Biochemist: The target is an AfsR/SARP family transcriptional regulator from Streptomyces: MRFGVLGPLAVWTADGEPVPIPGAKVRALLAHLLVEPGRAVSVGRLVDELWGAALPDDPGNTLQGKVSQLRRALERAEPGGRELVVSGAGASGYLLRTGPGAVDAGRF

The starting antibody Fv, numbered sequentially along each chain, is: VH: EVQLQQSGAELVKAGASVKLSCPASGLFSTNLFIHWVKQRPEQGLEWIGRIRPYYGSTKFDPKFQGKATITADTSSNTAYLQLSSLTSEDTAVYYCARQDGFDLAYWGQGTTLTVSS VL: DIQMTQSSSSFSVSLGDRVTITCKATEDIGDYLAWYQQKPGSAPRLLISGASTLQTGVPSRFSGSGSGKDYTLSITSLQTEDVATYYCQQNLDYPRTFGGGTKLEIK

Modelled complex:
Amino acid sequence: MRFGVLGPLAVWTADGEPVPIPGAKVRALLAHLLVEPGRAVSVGRLVDELWGAALPDDPGNTLQGKVSQLRRALERAEPGGRELVVSGAGASGYLLRTGPGAVDAGRF
Amino acid sequence: EVQLQQSGAELVKAGASVKLSCPASGLFSTNLFIHWVKQRPEQGLEWIGRIRPYYGSTKFDPKFQGKATITADTSSNTAYLQLSSLTSEDTAVYYCARQDGFDLAYWGQGTTLTVSS
Amino acid sequence: DIQMTQSSSSFSVSLGDRVTITCKATEDIGDYLAWYQQKPGSAPRLLISGASTLQTGVPSRFSGSGSGKDYTLSITSLQTEDVATYYCQQNLDYPRTFGGGTKLEIK
């Protein structure tokens, strides 16, 4: 799976098929995980970045729903795609597991 | 520029098979995706399936499983649609189309298939 | 599988009319929707990608809108060359299903 962040957010399969990521919050979630690929972003930071002052009633549960949506979109595209979004222990949050050169910003 | 020049009209007896061709001349890429679309007389468009000719990988609408086979020849970037056990329900125009982004941006002229009893 | 419904199979229209064609998905498709125009005897032509992005060479009287499950194609000031059948297609998931089509006919 490859990711482009130097323009509009874009996702491709290993074979180059474009991957749809439906939902503005789900795309924003992915974009935040792509800032530092392979490094966990805490639940609290993700909630702040996605909603700011306009928090949902249950932010942690709402975030879990967005993570689940992201996992489904990636799995729809490639077998094993859901496993790219890794849960950390406790409140350590989520990370995006990518291979070398999978993110265009990391190449520069 | 991409041109999709489909094979000519076919008249085939019920129970037989037919193979329709879609050469995708002008562009050669690992990102080439060819789709097949059916249109019965006075009816809408039905998505059949698609192939990535370079890898031979396919996706199908389940209702065409067992009816339709999609193959490709990578040396010529030609996709093929084979239809088996033909019935009057298979009488239609069959389009091939090339994907650009998520959309079917380039369409062949269509091949008319008529199935006779 | 995602099903696409165009509630009207045809409209009787007059030149200069504003025409609105609707398309409904069985689930949220997140704007992964294309519109195609097909004139009699011709292959379909891509008009709009991503629910609202006009393709190059498509007249500005065409527009697309909507979100979630509900999408529309609008034609302002209908011209004779706009008399055709219009199809929506979702491209979120496989199978990449079409709507049933909406045919515009001159009164």

Structural biologist: All structures and binding outcomes here are computed predictions, not measurements.

Biochemist: What happens with VH Gln99Gly, VH Phe102Lys and VL Tyr32Met together?

Structural biologist: VH Gln99 grazes target Pro18, and VH Phe102 covers target Pro18, Val19 and Pro20. VL Tyr32 lies against target Pro20, Ile21 and Pro22, hydrogen bonding to the Ile21 backbone. The mutant underperforms in silico and has no reliable pose. Removing two rings from this nonpolar stretch may be responsible, though no swap is isolated.

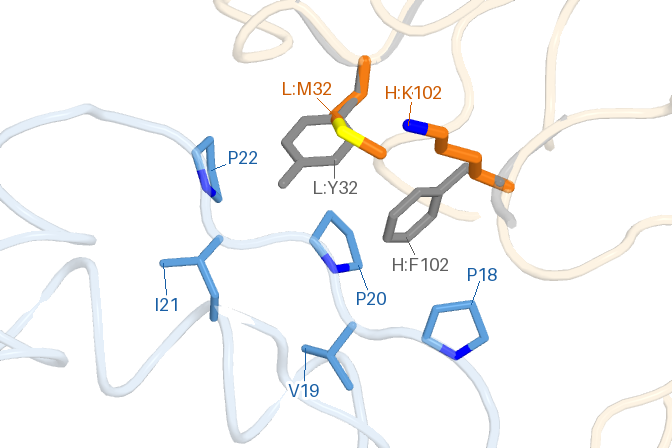
VL Tyr32Met and VH Phe102Lys overlaid on the parent's pose, with old side chains gray, new ones orange, and target Pro18 through Pro22 blue. These views use one predicted model apiece and draw its polar contacts as dashes; only those that persist from model to model count as bonds in the text.

Biochemist: And VH Tyr55His with VH Gln99Tyr?

Structural biologist: The old residues just brush target Asp15 and Pro18, respectively. This pair is predicted to bind worse, so the starting design remains the parent. No dependable pose emerges to explain why.

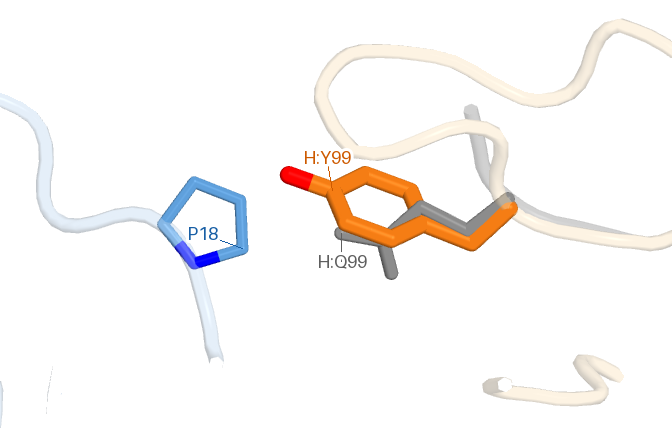
VH Gln99Tyr overlaid on the parent's pose beside target Pro18.

Biochemist: What about VH Phe33Leu with VL Tyr32Phe?

Structural biologist: VH Phe33 rests on target Glu17, and VL Tyr32 on target Pro20 through Pro22. The modelled interface improves, making this the parent. VH Leu33 only skims target Glu17 and Pro18, while VL Phe32 keeps the packing without the backbone hydrogen bond. The ring seems to matter more than its hydroxyl, but either swap could supply the gain.

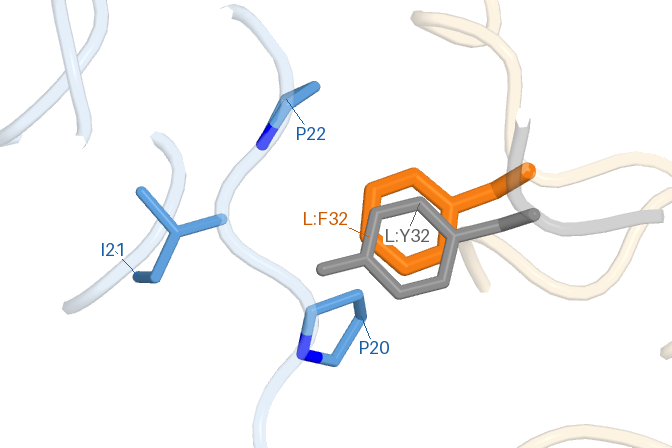
VL Tyr32Phe beside target Pro20, Ile21 and Pro22.

Biochemist: How does VH Phe102Leu fare with VL Asp93Tyr?

Structural biologist: VH Phe102 spans target Pro18 through Pro20, and VL Asp93 forms a salt bridge with target Arg76. The combination is predicted to be severely damaging. The antibody cannot be placed with confidence; losing the ring, the negative charge or both could be the cause.

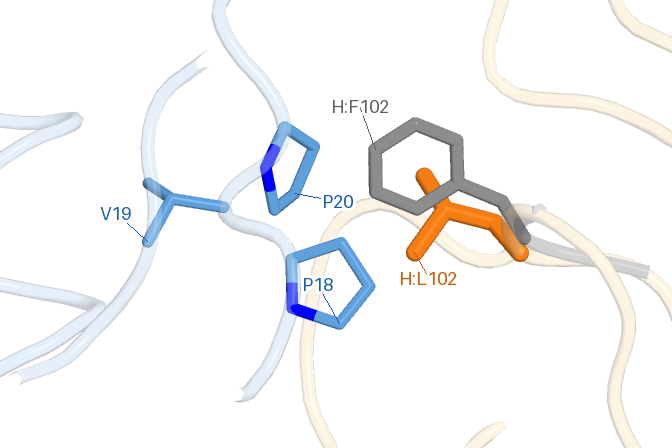
VH Phe102Leu with target Pro18, Val19 and Pro20.

Biochemist: Suppose we combine VH Arg50Tyr and VL Leu92Phe?

Structural biologist: VH Arg50 pairs its charge with target Glu17, while VL Leu92 touches target Pro20, Pro22 and Arg76. This mutant underperforms badly in silico, with no trustworthy pose. A lost salt bridge and crowding by the larger phenylalanine are both plausible reasons.

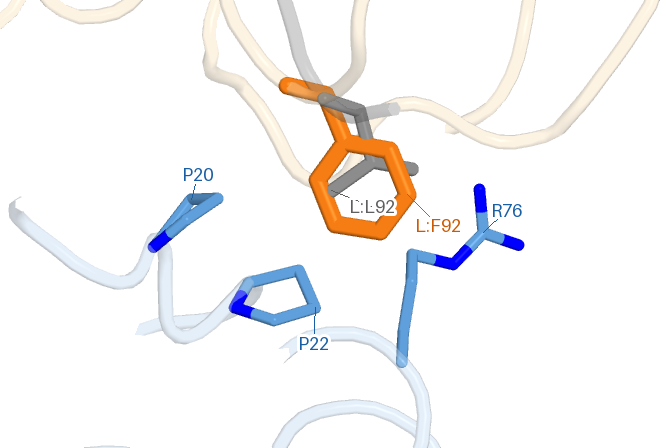
VL Leu92Phe near target Pro20, Pro22 and Arg76.

Biochemist: What does VH Arg52Asn do alone?

Structural biologist: In the parent, VH Arg52 leans on target Asp15. The swap is predicted to be strongly advantageous and is carried forward. VH Asn52 hydrogen bonds to the target Asp15 backbone, VH Ser57 now meets that same aspartate, and VH Asn31 gains a hydrogen bond to target Arg2. The shorter side chain probably lets the neighboring loops settle against the target.

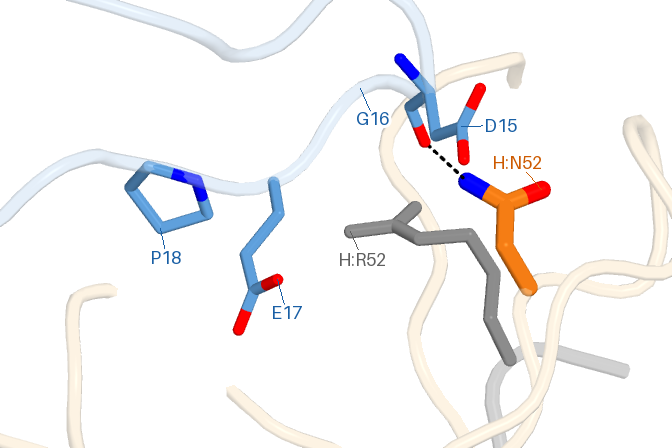
VH Arg52Asn alongside target Asp15 through Pro18.

Biochemist: And reversing a charge with VL Asp93Lys?

Structural biologist: VL Asp93 sits against target Arg76. The modelled interface deteriorates sharply. Lysine still touches that arginine, but brings positive charges together, which likely repel. Contacts also disappear between VL Leu92 and target Arg76, VH Leu33 and target Glu17, and VH Ser57 and target Asp15.

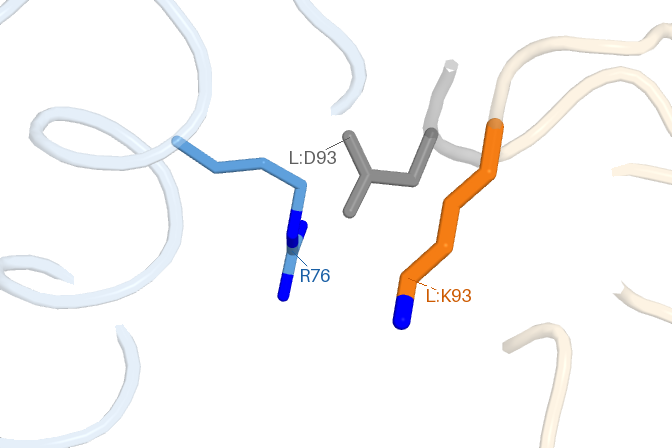
VL Asp93Lys next to target Arg76.

Biochemist: What comes of VH Phe102Val?

Structural biologist: The phenylalanine lies across target Pro18, Val19 and Pro20. With valine, the antibody is predicted to bind far worse and finds no convincing pose. A short, branched side chain presumably cannot replace the broad aromatic face that proline rings favor.

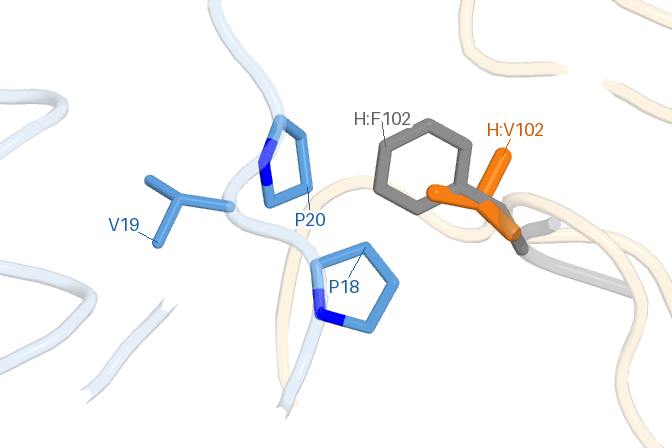
VH Phe102Val beside target Pro18, Val19 and Pro20.

Biochemist: How about VH Tyr55Gly?

Structural biologist: VH Tyr55 now rests against target Asp15. Its removal is predicted to be tolerated, leaving things about level, and the parent stays. Glycine makes no consistent contact, and the links from VH Asn31 to target Arg2 and VH Ser57 to target Asp15 vanish. These contacts appear dispensable here.

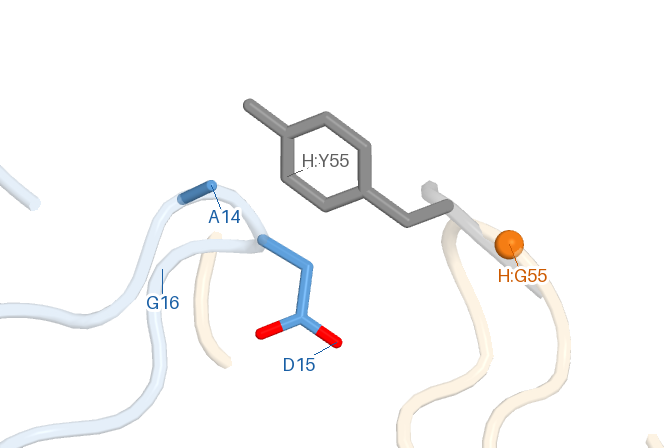
VH Tyr55Gly near target Ala14, Asp15 and Gly16.

Biochemist: And VH Phe102Tyr?

Structural biologist: This is again the ring over target Pro18 through Pro20. Predicted binding is essentially unchanged, so the parent keeps phenylalanine. Tyrosine preserves the packing and adds a hydrogen bond to the target Val19 backbone. That bond may only repay the cost of taking the hydroxyl out of water.

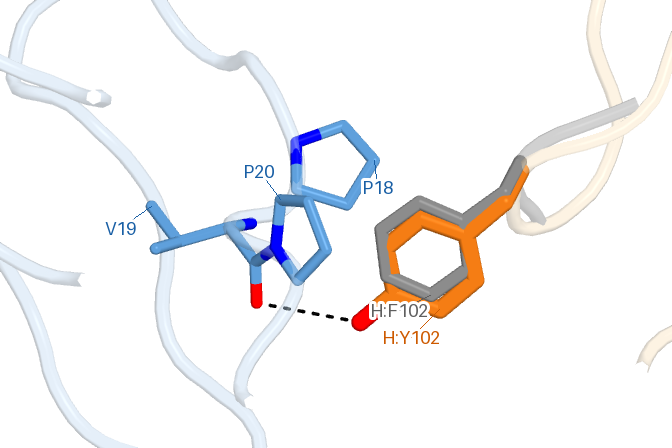
VH Phe102Tyr with target Pro18, Val19 and Pro20.

Biochemist: What follows from VL Phe32Trp plus VL Tyr94His?

Structural biologist: VL Phe32 covers target Pro20 through Pro22, and VL Tyr94 both presses against and hydrogen bonds to target Glu17. The mutant underperforms the parent in silico. Tryptophan keeps the same partners, histidine retains only the hydrogen bond, and VH Arg50 gains a salt bridge to target Asp15. Reduced packing on the glutamate may hurt, though tryptophan's bulk could too.

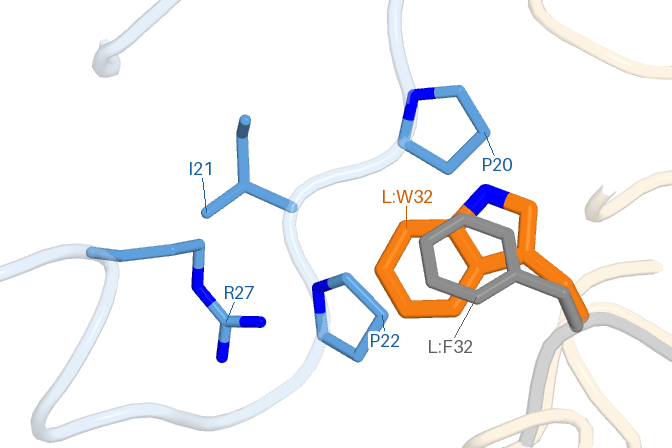
VL Phe32Trp with target Pro20, Ile21, Pro22 and Arg27.

Biochemist: What about VL Asp93Gln?

Structural biologist: The aspartate adjoins target Arg76, and this replacement is predicted to be highly damaging. Glutamine scarcely reaches the arginine, and VH Asn31 and VH Ser57 lose their target contacts. Since neutral and positive replacements both fare poorly, the negative charge probably matters.

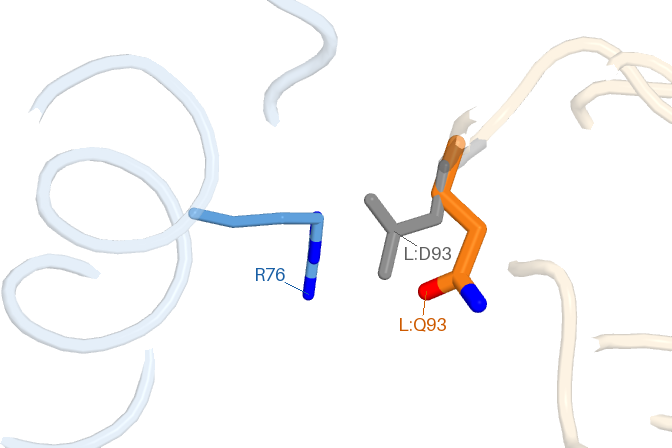
VL Asp93Gln beside target Arg76.

Biochemist: How does VH Tyr55Lys compare with the parent?

Structural biologist: The tyrosine contacts target Asp15. This mutant is predicted to bind worse. Lysine touches the aspartate without forming a salt bridge, and the VH Asn31 and VH Ser57 contacts drop out. Glycine loses those too without penalty, so the contacts don't explain the difference.

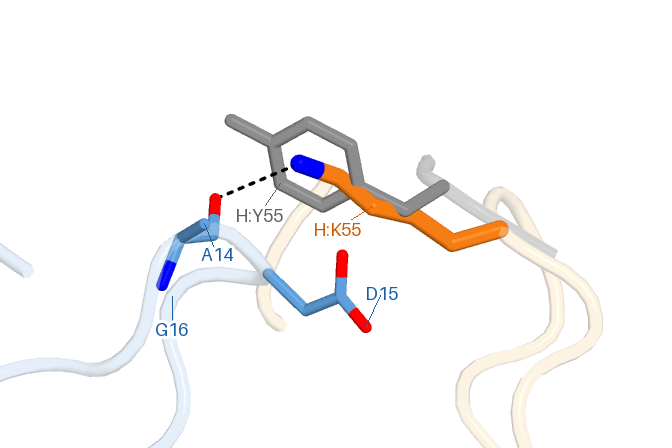
VH Tyr55Lys alongside target Ala14, Asp15 and Gly16.

Biochemist: And VH Asn52Ala together with VL Leu92Val?

Structural biologist: VH Asn52 hydrogen bonds to the target Asp15 backbone, and VL Leu92 reaches target Pro20, Pro22 and Arg76. Here the modelled interface deteriorates. Alanine merely grazes the aspartate, and valine retains only target Pro20. VH Asn31 trades its bond to target Arg2 for contact with target Gly16, and VH Ser57 leaves target Asp15. Either shortened side chain could account for the decline.

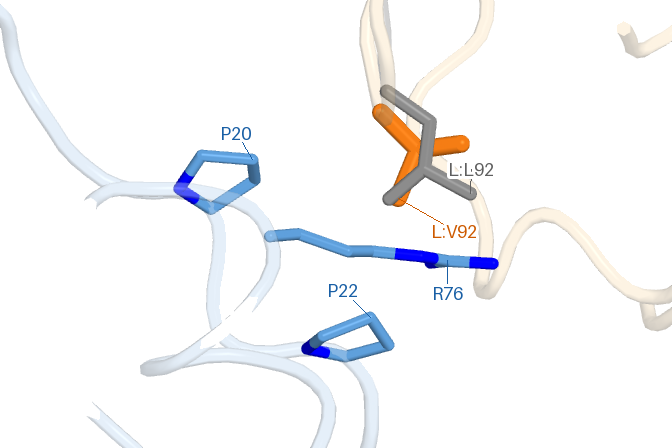
VL Leu92Val near target Pro20, Pro22 and Arg76.

Biochemist: What happens with VH Phe28Thr, VH Thr30Glu and VH Asn31Phe?

Structural biologist: All lie in the first VH binding loop. VH Phe28 has no lasting target contact, VH Thr30 brushes target Asp15 and Gly16, and VH Asn31 hydrogen bonds to target Arg2. The mutant outperforms the parent in silico and replaces it. VH Glu30 forms a salt bridge with target Arg2, VH Phe31 settles against target Trp12 and Gly16, and VH Thr28 stays unengaged. Charge pairing and aromatic packing plausibly both help, but their contributions cannot be separated.

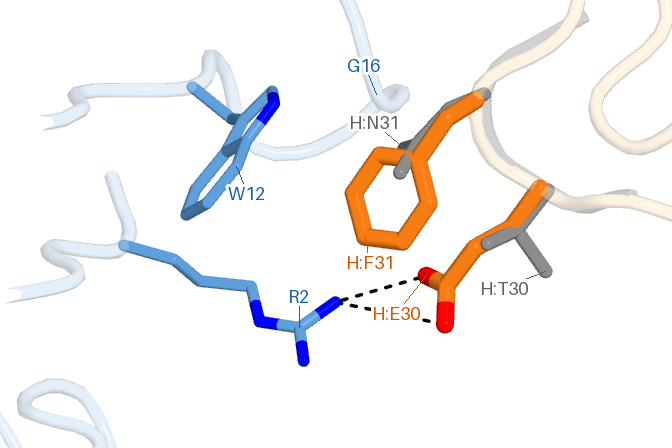
VH Asn31Phe and VH Thr30Glu with target Arg2, Trp12 and Gly16.

Biochemist: What does VL Arg96Asn do?

Structural biologist: VL Arg96 makes a salt bridge with target Glu17. Predicted binding is much worse after the swap. Asparagine has no stable hold on the target, and VH Ser57 loses a hydrogen bond to target Asp15. Arginine's reach and charge seem important here.

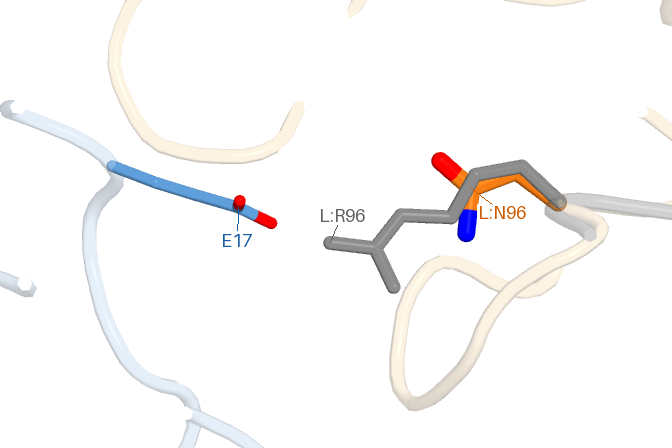
VL Arg96Asn near target Glu17.

Biochemist: And VH Tyr55Val?

Structural biologist: The tyrosine still lies against target Asp15. Valine is predicted to be damaging, so the parent stands. It keeps that contact, which leaves the decline unexplained.

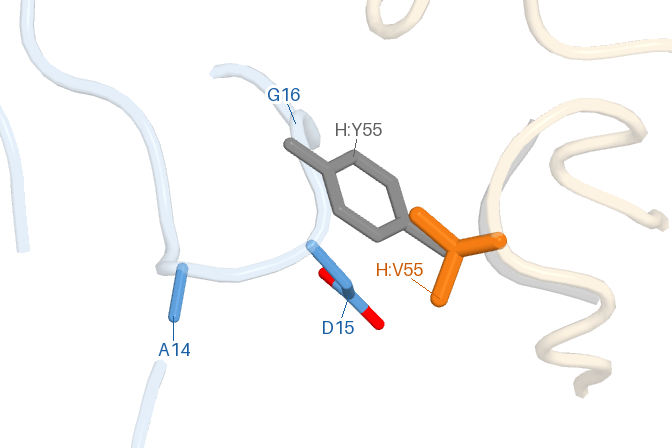
VH Tyr55Val beside target Ala14, Asp15 and Gly16.

Biochemist: Which design comes out best overall?

Structural biologist: The one carrying VH Phe28Thr, Thr30Glu, Asn31Phe, Phe33Leu and Arg52Asn, plus VL Tyr32Phe. It is predicted to bind far better than the start, with a confidently modelled interface.

Its sequence is: VH: EVQLQQSGAELVKAGASVKLSCPASGLTSEFLLIHWVKQRPEQGLEWIGRINPYYGSTKFDPKFQGKATITADTSSNTAYLQLSSLTSEDTAVYYCARQDGFDLAYWGQGTTLTVSS VL: DIQMTQSSSSFSVSLGDRVTITCKATEDIGDFLAWYQQKPGSAPRLLISGASTLQTGVPSRFSGSGSGKDYTLSITSLQTEDVATYYCQQNLDYPRTFGGGTKLEIK

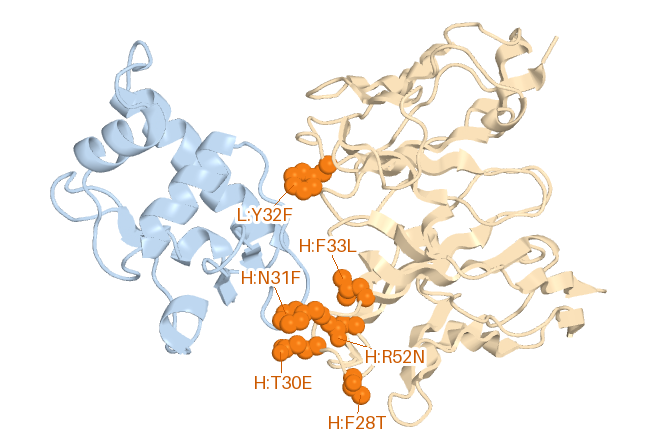
The whole final complex, with the target pale blue, the binder pale orange and side chains that differ from the start as orange spheres.

Biochemist: So what does this target want from a binder?

Structural biologist: The predictions favor aromatic rings along the target's Pro18 to Pro22 loop segment: phenylalanine or tyrosine at VH 102 and phenylalanine at VL 32, with VL Leu92 alongside. Around them, they favor complementary charges: VH Arg50 and VL Arg96 at target Glu17, supported by VL Tyr94 and VH Leu33; VL Asp93 by target Arg76; and VH Glu30 at target Arg2. Compact, polar VH Asn52 suits the target Asp15 backbone, and VH Phe31 covers target Trp12. Among these, only VH 52, VH 102, VL 93 and VL 96 are backed by single swaps.

The predictions argue against removing the ring at VH 102, neutralizing or reversing VL Asp93, and giving up VL Arg96. At VH 55 they tolerate glycine in place of tyrosine but disfavor lysine and valine.